# Substitutions in a nanobody designed against an Alcaligenaceae heme-binding protein

The target is a heme-binding protein from Alcaligenaceae.

Target sequence: MTTITQKALCHASLNALHHHAGQDGLPPVCFALVDAQGDLLCFERMDGAPVRTINIAIAKAYTAARMGASTRQFRHRLQQENLQCSEFMDSALCALPGGVILPLPNHSFAAIGVSGRALDDDETLALTLVKHLQAHFSK

Starting nanobody, numbered sequentially along its chain: EVQLVESGGGLVQAGGSLRLSCVASGIPFISNVMAWYRQPPGNERDWVATIQEDLTLYADSVKGRFTVSRDNAKNTLYLQMNSLEPEDTATYYCWDYLRRIWGQGTLVTVSS

Folding the sequences together gives this model.
């Protein structure tokens, strides 16, 4: 009934990416989708996205899932509490904005990571994809 | 023990307004990703609204009438419900996506 398969989620996410990032006139990105545990479900490197952004997009998605917050909010927490990211003893964490939680209608969540633009633009695209996907699965 | 407690439900005439609250206890903050669901009598729980930080999203049936918000200093999630209709009659639940916990529910009854 409200079950969303991994295939359906990945397909919808990549279609949302192509709809928004392929047509907005901004630089190409890497996109990563992970499950609630931070394990990779799907990934796309758009044509022209720099190789260095591959691992960054994956790490942003992973961090959002593991920390339960956008990577911007995680960065804010590090600053407010005077912490270093390495103190969490997880070398895969990334405090660069562009990782966000994707709430799902079956009461679960996934997470998205975007890298390839300015950090605020990475986050804006990630949030645009969340808005698209929540609307898509809520109908 | 971590608990979510809804309040603010009650009986209201069509066209009226209510504000629901969801207060977390046993934790310092509600999660960054919270939602309202509702269960009409004899039906399954339906998604109403989601809030992630500053991003809010609504089911089509409530857009323009309901507003979700949060007050982190009070550890509280709100649902402002305006222009209520009999079809809004349901038990309303808050949901914490990250902790995977439901509140106990608060009943809203909208009479014609």
């Amino acid at each position: 009934m409200t079950t969303i398969t991994q295939k359906a989620l990945c397909h919808a996410s990549l279609n949302a990416l192509h709809h928004h990032a392929g047509q907005d006139g901004l630089p190409p990105v890497c996109f990563a989708l992970v499950d609630a545990q931070g394990d990779l479900l799907c990934f796309e490197r758009m044509d022209g996205a720099p190789v260095r952004t591959i691992n960054i997009a994956i790490a942003k998605a992973y961090t959002a899932a593991r920390m339960g917050a956008s990577t911007r909010q995680f960065r804010h927490r590090l600053q407010q509490e005077n912490l270093q990211c390495s103190e969490f003893m997880d070398s895969a964490l990334c405090a660069l904005p562009g990782g966000v939680i994707l709430p799902l209608p079956n009461h679960s969540f996934a997470a998205i990571g975007v890298s390839g633009r300015a950090l605020d633009d990475d986050e804006t695209l990630a949030l645009t994809l969340v808005k698209h996907l929540q609307a898509h699965f809520s109908k | 023990e971590v608990q979510l407690v809804e309040s603010g439900g009650g009986l209201v005439q069509a066209g009226g307004s209510l504000r629901l609250s969801c207060v977390a206890s046993g934790i310092p903050f509600i999660s960054n990703v919270m939602a309202w669901y509702r269960q009409p009598p004899g039906n399954e729980r339906d998604w109403v609204a989601t809030i992630q930080e500053d991003l809010t999203l609504y089911a089509d049936s409530v857009k323009g009438r309901f507003t979700v918000s949060r007050d982190n200093a009070k550890n509280t999630l709100y649902l402002q419900m305006n222009s209520l209709e009999p079809e809004d009659t349901a038990t309303y639940y808050c949901w914490d996506y990250l902790r995977r916990i439901w509140g106990q529910g608060t009943l809203v009854t909208v009479s014609s």

All structures and binding effects described here are computed predictions, not measurements.

## Trial 1: p.Leu98His

Histidine replaces the binder's Leu98, a CDR3 residue that rests against the target's Gly68 and Phe109. The variant ranks lower than the starting design, which remains the current lead. His98 keeps no stable contact, and the nanobody docks differently. A polar ring is probably a poor stand-in for leucine on this nonpolar patch.

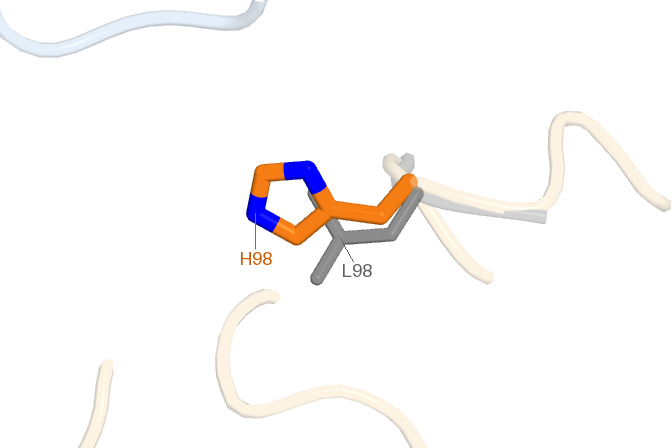
p.Leu98His with the old binder superposed on the new pose, in the scheme of old side chain gray, new one orange and target residues blue, though none of the last is near enough to appear. Dashes in these pictures mark polar contacts in a single prediction; the text counts only contacts that most of the models share.

## Trial 2: p.Phe29Tyr + p.Ser31Tyr

Two CDR1 residues, neither in stable contact with the target, become tyrosines. The pair is predicted to bind more tightly and becomes the current lead. Tyr29 stays clear of the target, while Tyr31 lies against its helical residues His76, Arg77 and Gln80. The pose shifts: the binder's Val33 gains a backbone-to-backbone hydrogen bond with target Gly68, while its Glu53 and Trp95 lose their bonds to the target backbone. The longer reach of Tyr31 plausibly helps, but neither substitution is tested alone.

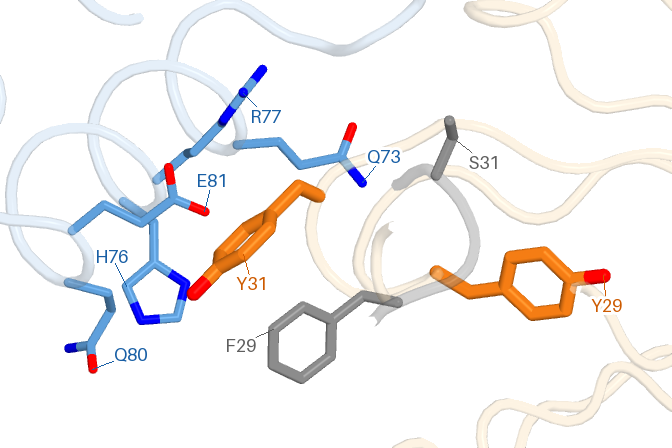
p.Phe29Tyr + p.Ser31Tyr beside target Gln73, His76, Arg77, Gln80 and Glu81, with the old binder superposed on the new pose.

## Trial 3: p.Leu98Trp

The binder's Leu98, now touching target Met67, is exchanged for tryptophan. Predicted binding is much weaker, so leucine stays. The nanobody adopts another pose, with Trp98 against target Arg117 and Ala118. The indole may be too bulky for the place leucine occupies.

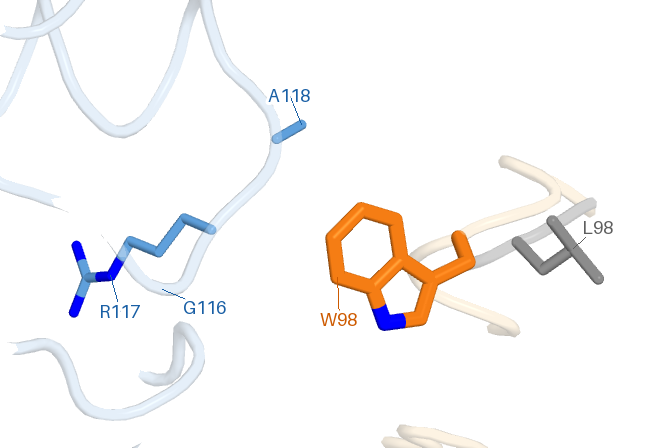
p.Leu98Trp near target Gly116, Arg117 and Ala118, with the old binder superposed on the new pose.

## Trial 4: p.Leu55Phe

In CDR2, Leu55 contacts Leu127 on a target helix and is changed to phenylalanine. This design ranks higher and takes over as the current lead. Phe55 covers both Leu127 and Val130, and its broader nonpolar face likely suits these neighbouring aliphatic side chains. Elsewhere, the binder's Tyr31 gains a hydrogen bond to target Glu81 and its Gln52 one to the backbone of target Ser70, while some packing around target Gly68 is rearranged.

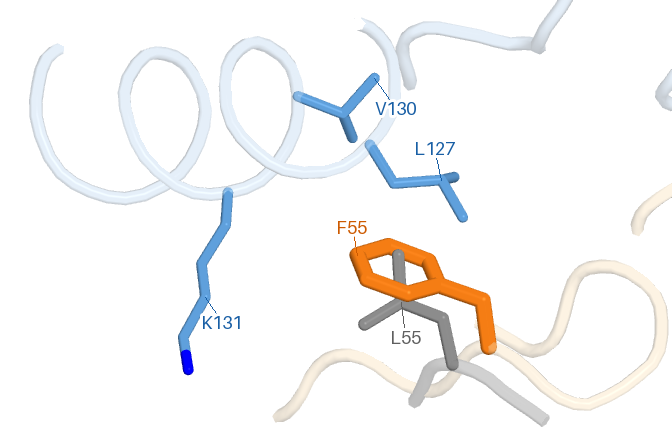
p.Leu55Phe with target Leu127, Val130 and Lys131.

## Trial 5: p.Asn32Gly

Asn32 of CDR1, which lies against target Gly68, is reduced to glycine. The result ranks far lower and is set aside. Gly32 only grazes the target's Gly68, Ala69 and Gln73, and the hydrogen bonds just gained by the binder's Tyr31 and Gln52 disappear. Removing the side chain probably costs packing and loosens the loop.

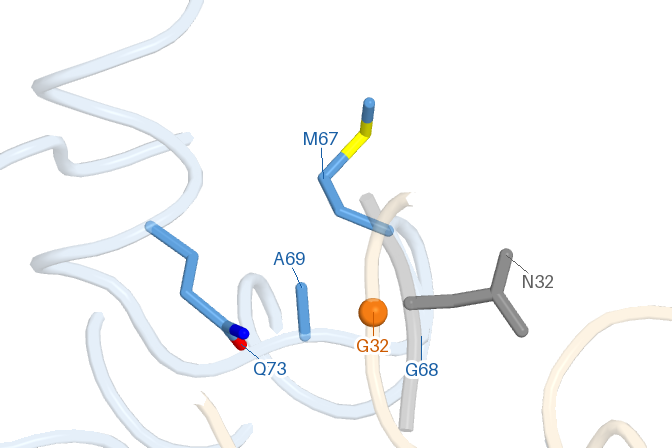
p.Asn32Gly with target Met67, Gly68, Ala69 and Gln73.

## Trial 6: p.Gln52Phe

Phenylalanine takes the place of Gln52, a CDR2 residue that nestles against target Ser70, Val100 and Ile101 and hydrogen-bonds to the backbone of Ser70 and Ile101. The variant is predicted to bind much more weakly, and glutamine is retained. No reliable pose emerges, so new contacts cannot be assigned. The site appears to need a side chain that can satisfy backbone polar groups, which a phenyl ring cannot do.

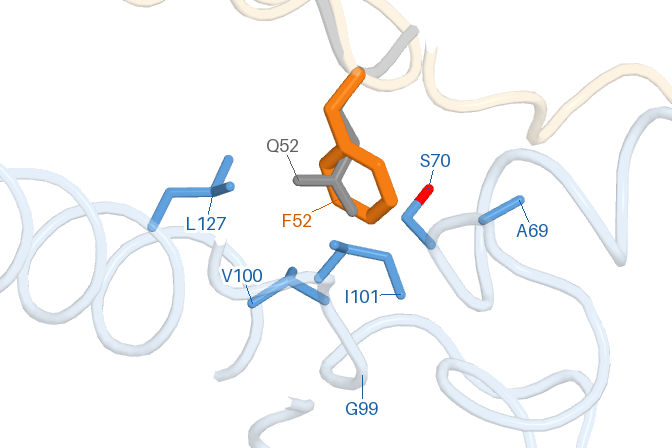
p.Gln52Phe superposed on the earlier design's pose, among target Ala69, Ser70, Gly99, Val100, Ile101 and Leu127.

## Trial 7: p.Tyr31Asp + p.Arg100Pro

The binder's Tyr31 lies on target Gln73 and Arg77 and hydrogen-bonds to Glu81, whereas Arg100 of CDR3 only brushes target Ala36 and Gln37. With aspartate and proline in their places, the design ranks far below the current lead and is dropped. Neither new residue holds a stable contact, and the binder's Val33 loses its backbone bond to target Gly68. Loss of the ring and distortion of CDR3 by proline could each contribute.

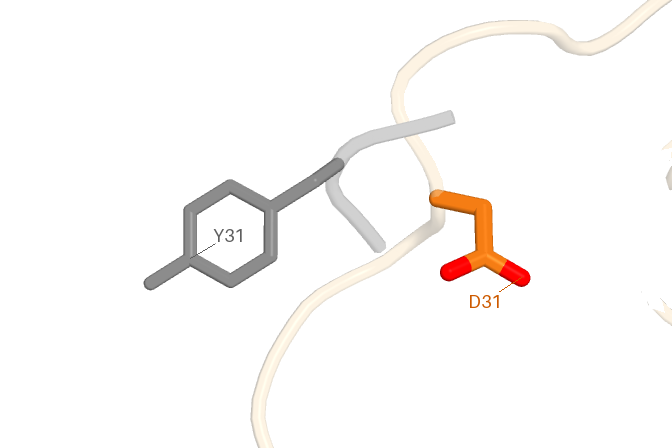
p.Tyr31Asp with the old binder superposed on the new pose and no target residue near enough to appear.

## Trial 8: p.Leu98Met

Methionine is substituted for the binder's Leu98, which contacts target Met67 and Gly68. Predicted binding weakens sharply, and the current lead stands. Met98 keeps only Gly68, and the binder's Tyr31 and Gln52 lose their bonds to target Glu81 and Ser70. Since histidine, tryptophan and methionine all fall short, leucine's compact, branched shape seems to matter beyond its hydrophobicity.

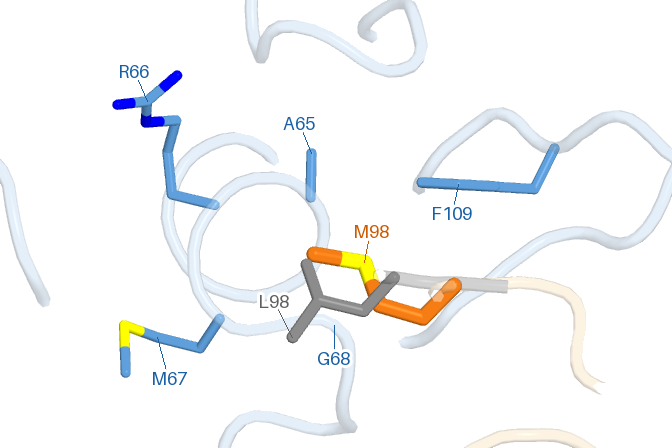
p.Leu98Met with target Ala65, Arg66, Met67, Gly68 and Phe109.

## Trial 9: p.Leu57Tyr

Leu57 of CDR2, lying along the target's helical Lys131 and Gln134, becomes tyrosine. The variant ranks much lower and is not kept. It docks differently, with Tyr57 touching target Pro28 and hydrogen-bonding to the backbone of Leu26. The original site may not accommodate a long, rigid ring.

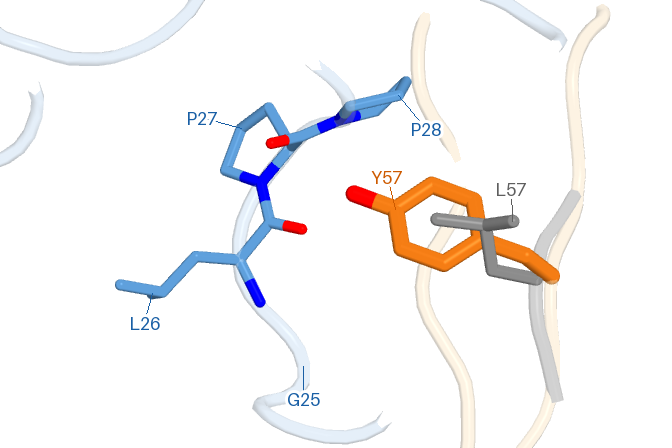
p.Leu57Tyr near target Gly25, Leu26, Pro27 and Pro28, with the old binder superposed on the new pose.

## Trial 10: p.Gln52Ile + p.Arg100Glu

Isoleucine replaces the binder's Gln52, which bonds to the backbone of target Ser70 and Ile101, and glutamate reverses the charge of its Arg100, at the fringe of target Ala36 and Gln37. This combination is predicted to bind far more weakly and is discarded. The modelled pose is too uncertain to interpret. As with phenylalanine, the missing amide at position 52 is a plausible cause, though the charge reversal may share responsibility.

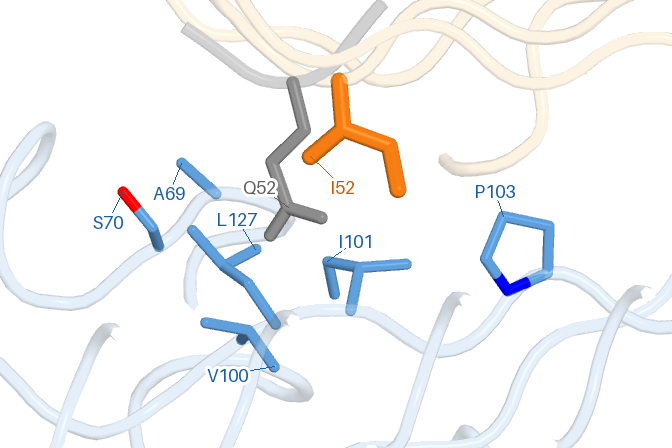
p.Gln52Ile with target Ala69, Ser70, Val100, Ile101, Pro103 and Leu127.

## Trial 11: p.Glu53Asp

Glu53 of CDR2, which touches target Arg72 and Gln73 and sits near the like-charged Glu123, is shortened to aspartate. The variant is predicted to bind more tightly and becomes the current lead. Asp53 hydrogen-bonds to target Ser70 but remains close to Glu123, so better placement of the carboxylate is a likelier explanation than relief of repulsion. The binder's Tyr31 trades its bond with target Glu81 for one with Arg77 and also reaches Ala69, while its Gln52 gives up the bond to Ser70.

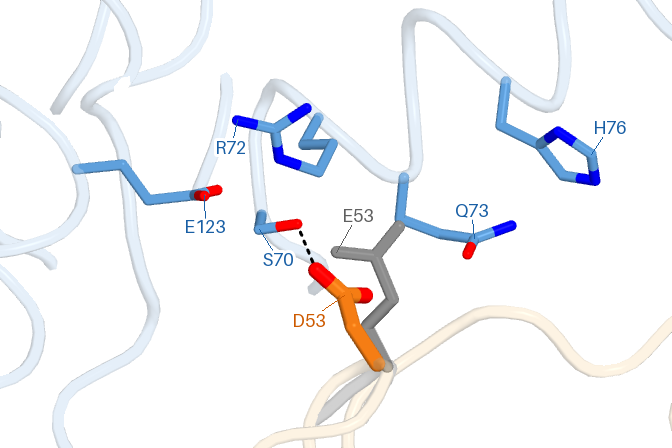
p.Glu53Asp with target Ser70, Arg72, Gln73, His76 and Glu123.

## Trial 12: p.Thr50Ser

Serine replaces Thr50, a CDR2 residue resting on target Pro103. The ranking is essentially unchanged, and the current lead keeps threonine. Ser50 only skims the proline, and the binder's Gln52 loses contact with target Val100. The threonine methyl group apparently contributes little.

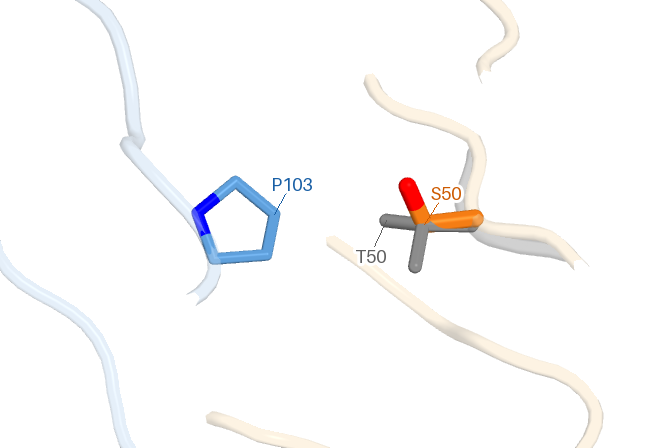
p.Thr50Ser with target Pro103.

## Trial 13: p.Tyr29Gly + p.Phe55Gly

In the current lead, the binder's Tyr29 touches and hydrogen-bonds to target Gln80, and its Phe55 covers target Leu127 and Val130. Changing both to glycine lowers the ranking greatly, so both rings stay. Neither glycine holds a stable contact, and the binder's Tyr31 loses its bond to target Arg77. Lost packing on two helices probably explains the decline, but the share of each substitution is unknown.

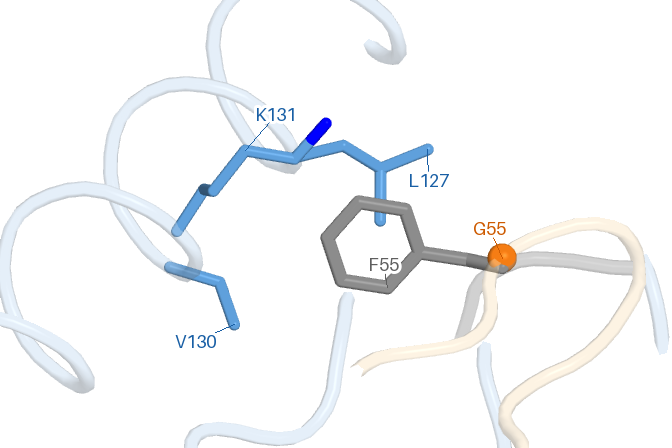
p.Phe55Gly with target Leu127, Val130 and Lys131.

## Trial 14: p.Tyr29Asp + p.Leu57Met

Aspartate replaces the binder's Tyr29, partner of target Gln80, and methionine replaces its Leu57, which lies on target Lys131 and Gln134. The design is predicted to bind more weakly and is not carried forward. Met57 preserves leucine's contacts, whereas Asp29 loses Gln80 and brings a negative charge near target Glu81. The binder's Tyr31 again loses its bond to target Arg77. These changes point toward the aspartate, although the trial does not isolate it.

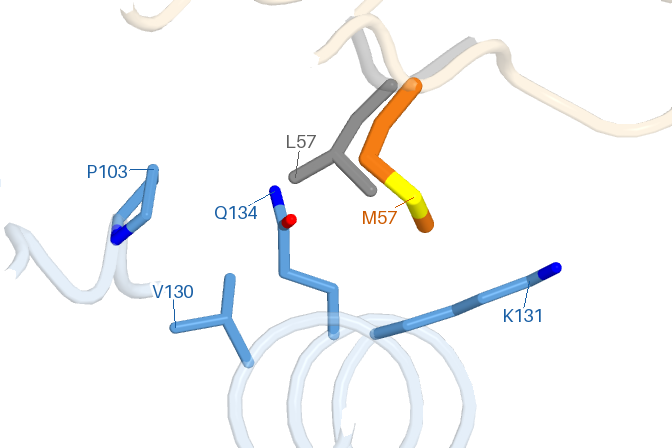
p.Leu57Met with target Pro103, Val130, Lys131 and Gln134.

## Trial 15: p.Val33Tyr

Val33 of CDR1 contacts target Ile101 and shares a backbone hydrogen bond with Gly68. With tyrosine here, the design ranks far lower, leaving the current lead in place. The nanobody moves to another pose, in which Tyr33 meets target Pro27. A large ring probably cannot fit where the two backbones approach so closely.

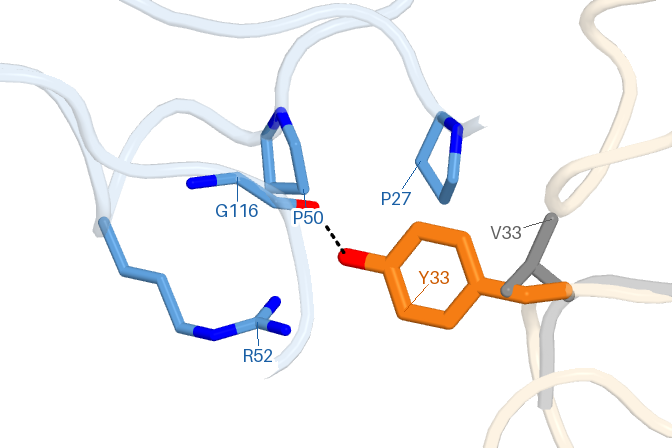
p.Val33Tyr near target Pro27, Pro50, Arg52 and Gly116, with the old binder superposed on the new pose.

## Trial 16: p.Tyr58Lys

Lysine is introduced at Tyr58, a CDR2 residue in marginal contact with target Gln134. Predicted binding is about the same, and the substitution is not adopted. Lys58 is equally peripheral, which likely explains the tolerance, although the binder's Tyr31 slips off target Ala69.

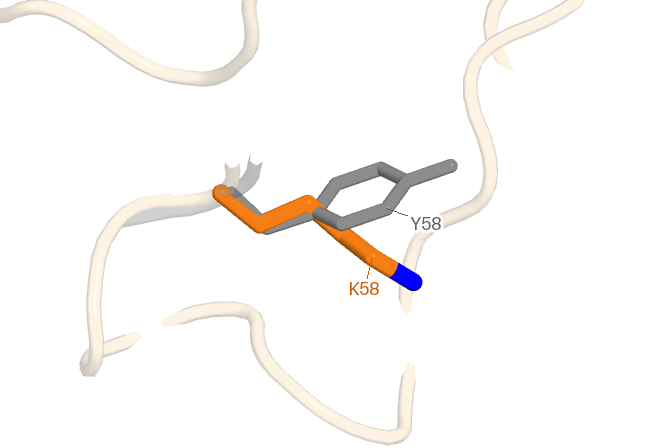
p.Tyr58Lys, with no target residue near enough to appear.

## Trial 17: p.Phe55Tyr

A hydroxyl is added to the binder's Phe55, the ring spanning target Leu127 and Val130. The variant ranks lower, and phenylalanine stays. Tyr55 keeps Leu127 but loses Val130, suggesting that the polar tip displaces the ring from this nonpolar surface. Leucine, which also ranks below phenylalanine, misses the same valine in trial 4.

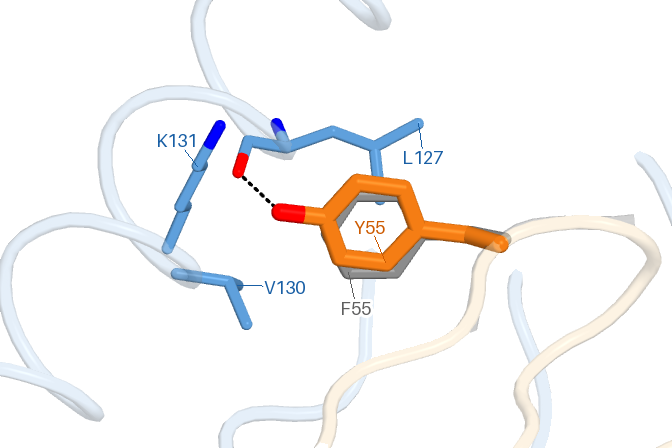
p.Phe55Tyr with target Leu127, Val130 and Lys131.

## The final design

The best design is the lead established in trial 11, carrying p.Phe29Tyr + p.Ser31Tyr + p.Glu53Asp + p.Leu55Phe. It ranks far above the starting nanobody, and its interface is predicted with confidence.

Final sequence: EVQLVESGGGLVQAGGSLRLSCVASGIPYIYNVMAWYRQPPGNERDWVATIQDDFTLYADSVKGRFTVSRDNAKNTLYLQMNSLEPEDTATYYCWDYLRRIWGQGTLVTVSS

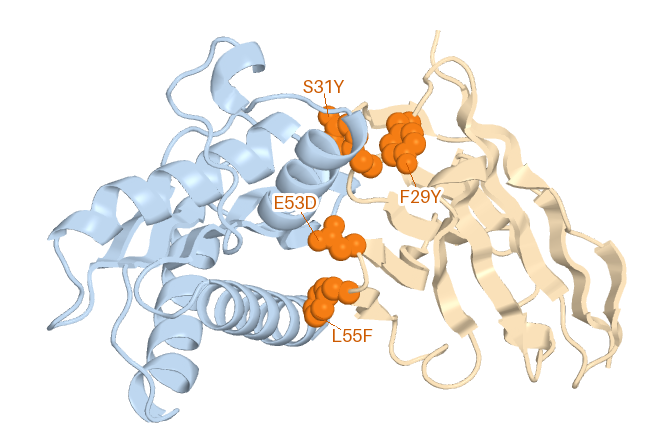
The final complex, with the target pale blue, the binder pale orange and the side chains that differ from the start as orange spheres.

## What the predictions favor against this target

At the centre, the predictions favor a close fit to the target's Met67–Ser70 stretch and the strand around Ile101. The binder supplies this with Asn32, a small valine at 33, a hydrogen-bonding glutamine at 52, a short aspartate at 53 and a branched leucine at 98.

On one flank, the target's Leu127 and Val130 are best served by a nonpolar ring at binder position 55, with aliphatic Leu57 along target Lys131 and Gln134. On the other, tyrosines at binder positions 29 and 31, supported only by paired substitutions, offer packing and hydrogen bonds to the helix bearing target Arg77 and Gln80. The binder's Tyr37, Trp95, Tyr97 and Trp102 gather around target His107, but their importance is untested.

The predictions argue against bulky rings at binder positions 33, 52, 57 and 98, glycine at 32, histidine or methionine at 98, a ring hydroxyl at 55 and, less certainly, an acid at 29 near target Glu81. Serine at 50 and lysine at 58 are tolerated without predicted gain.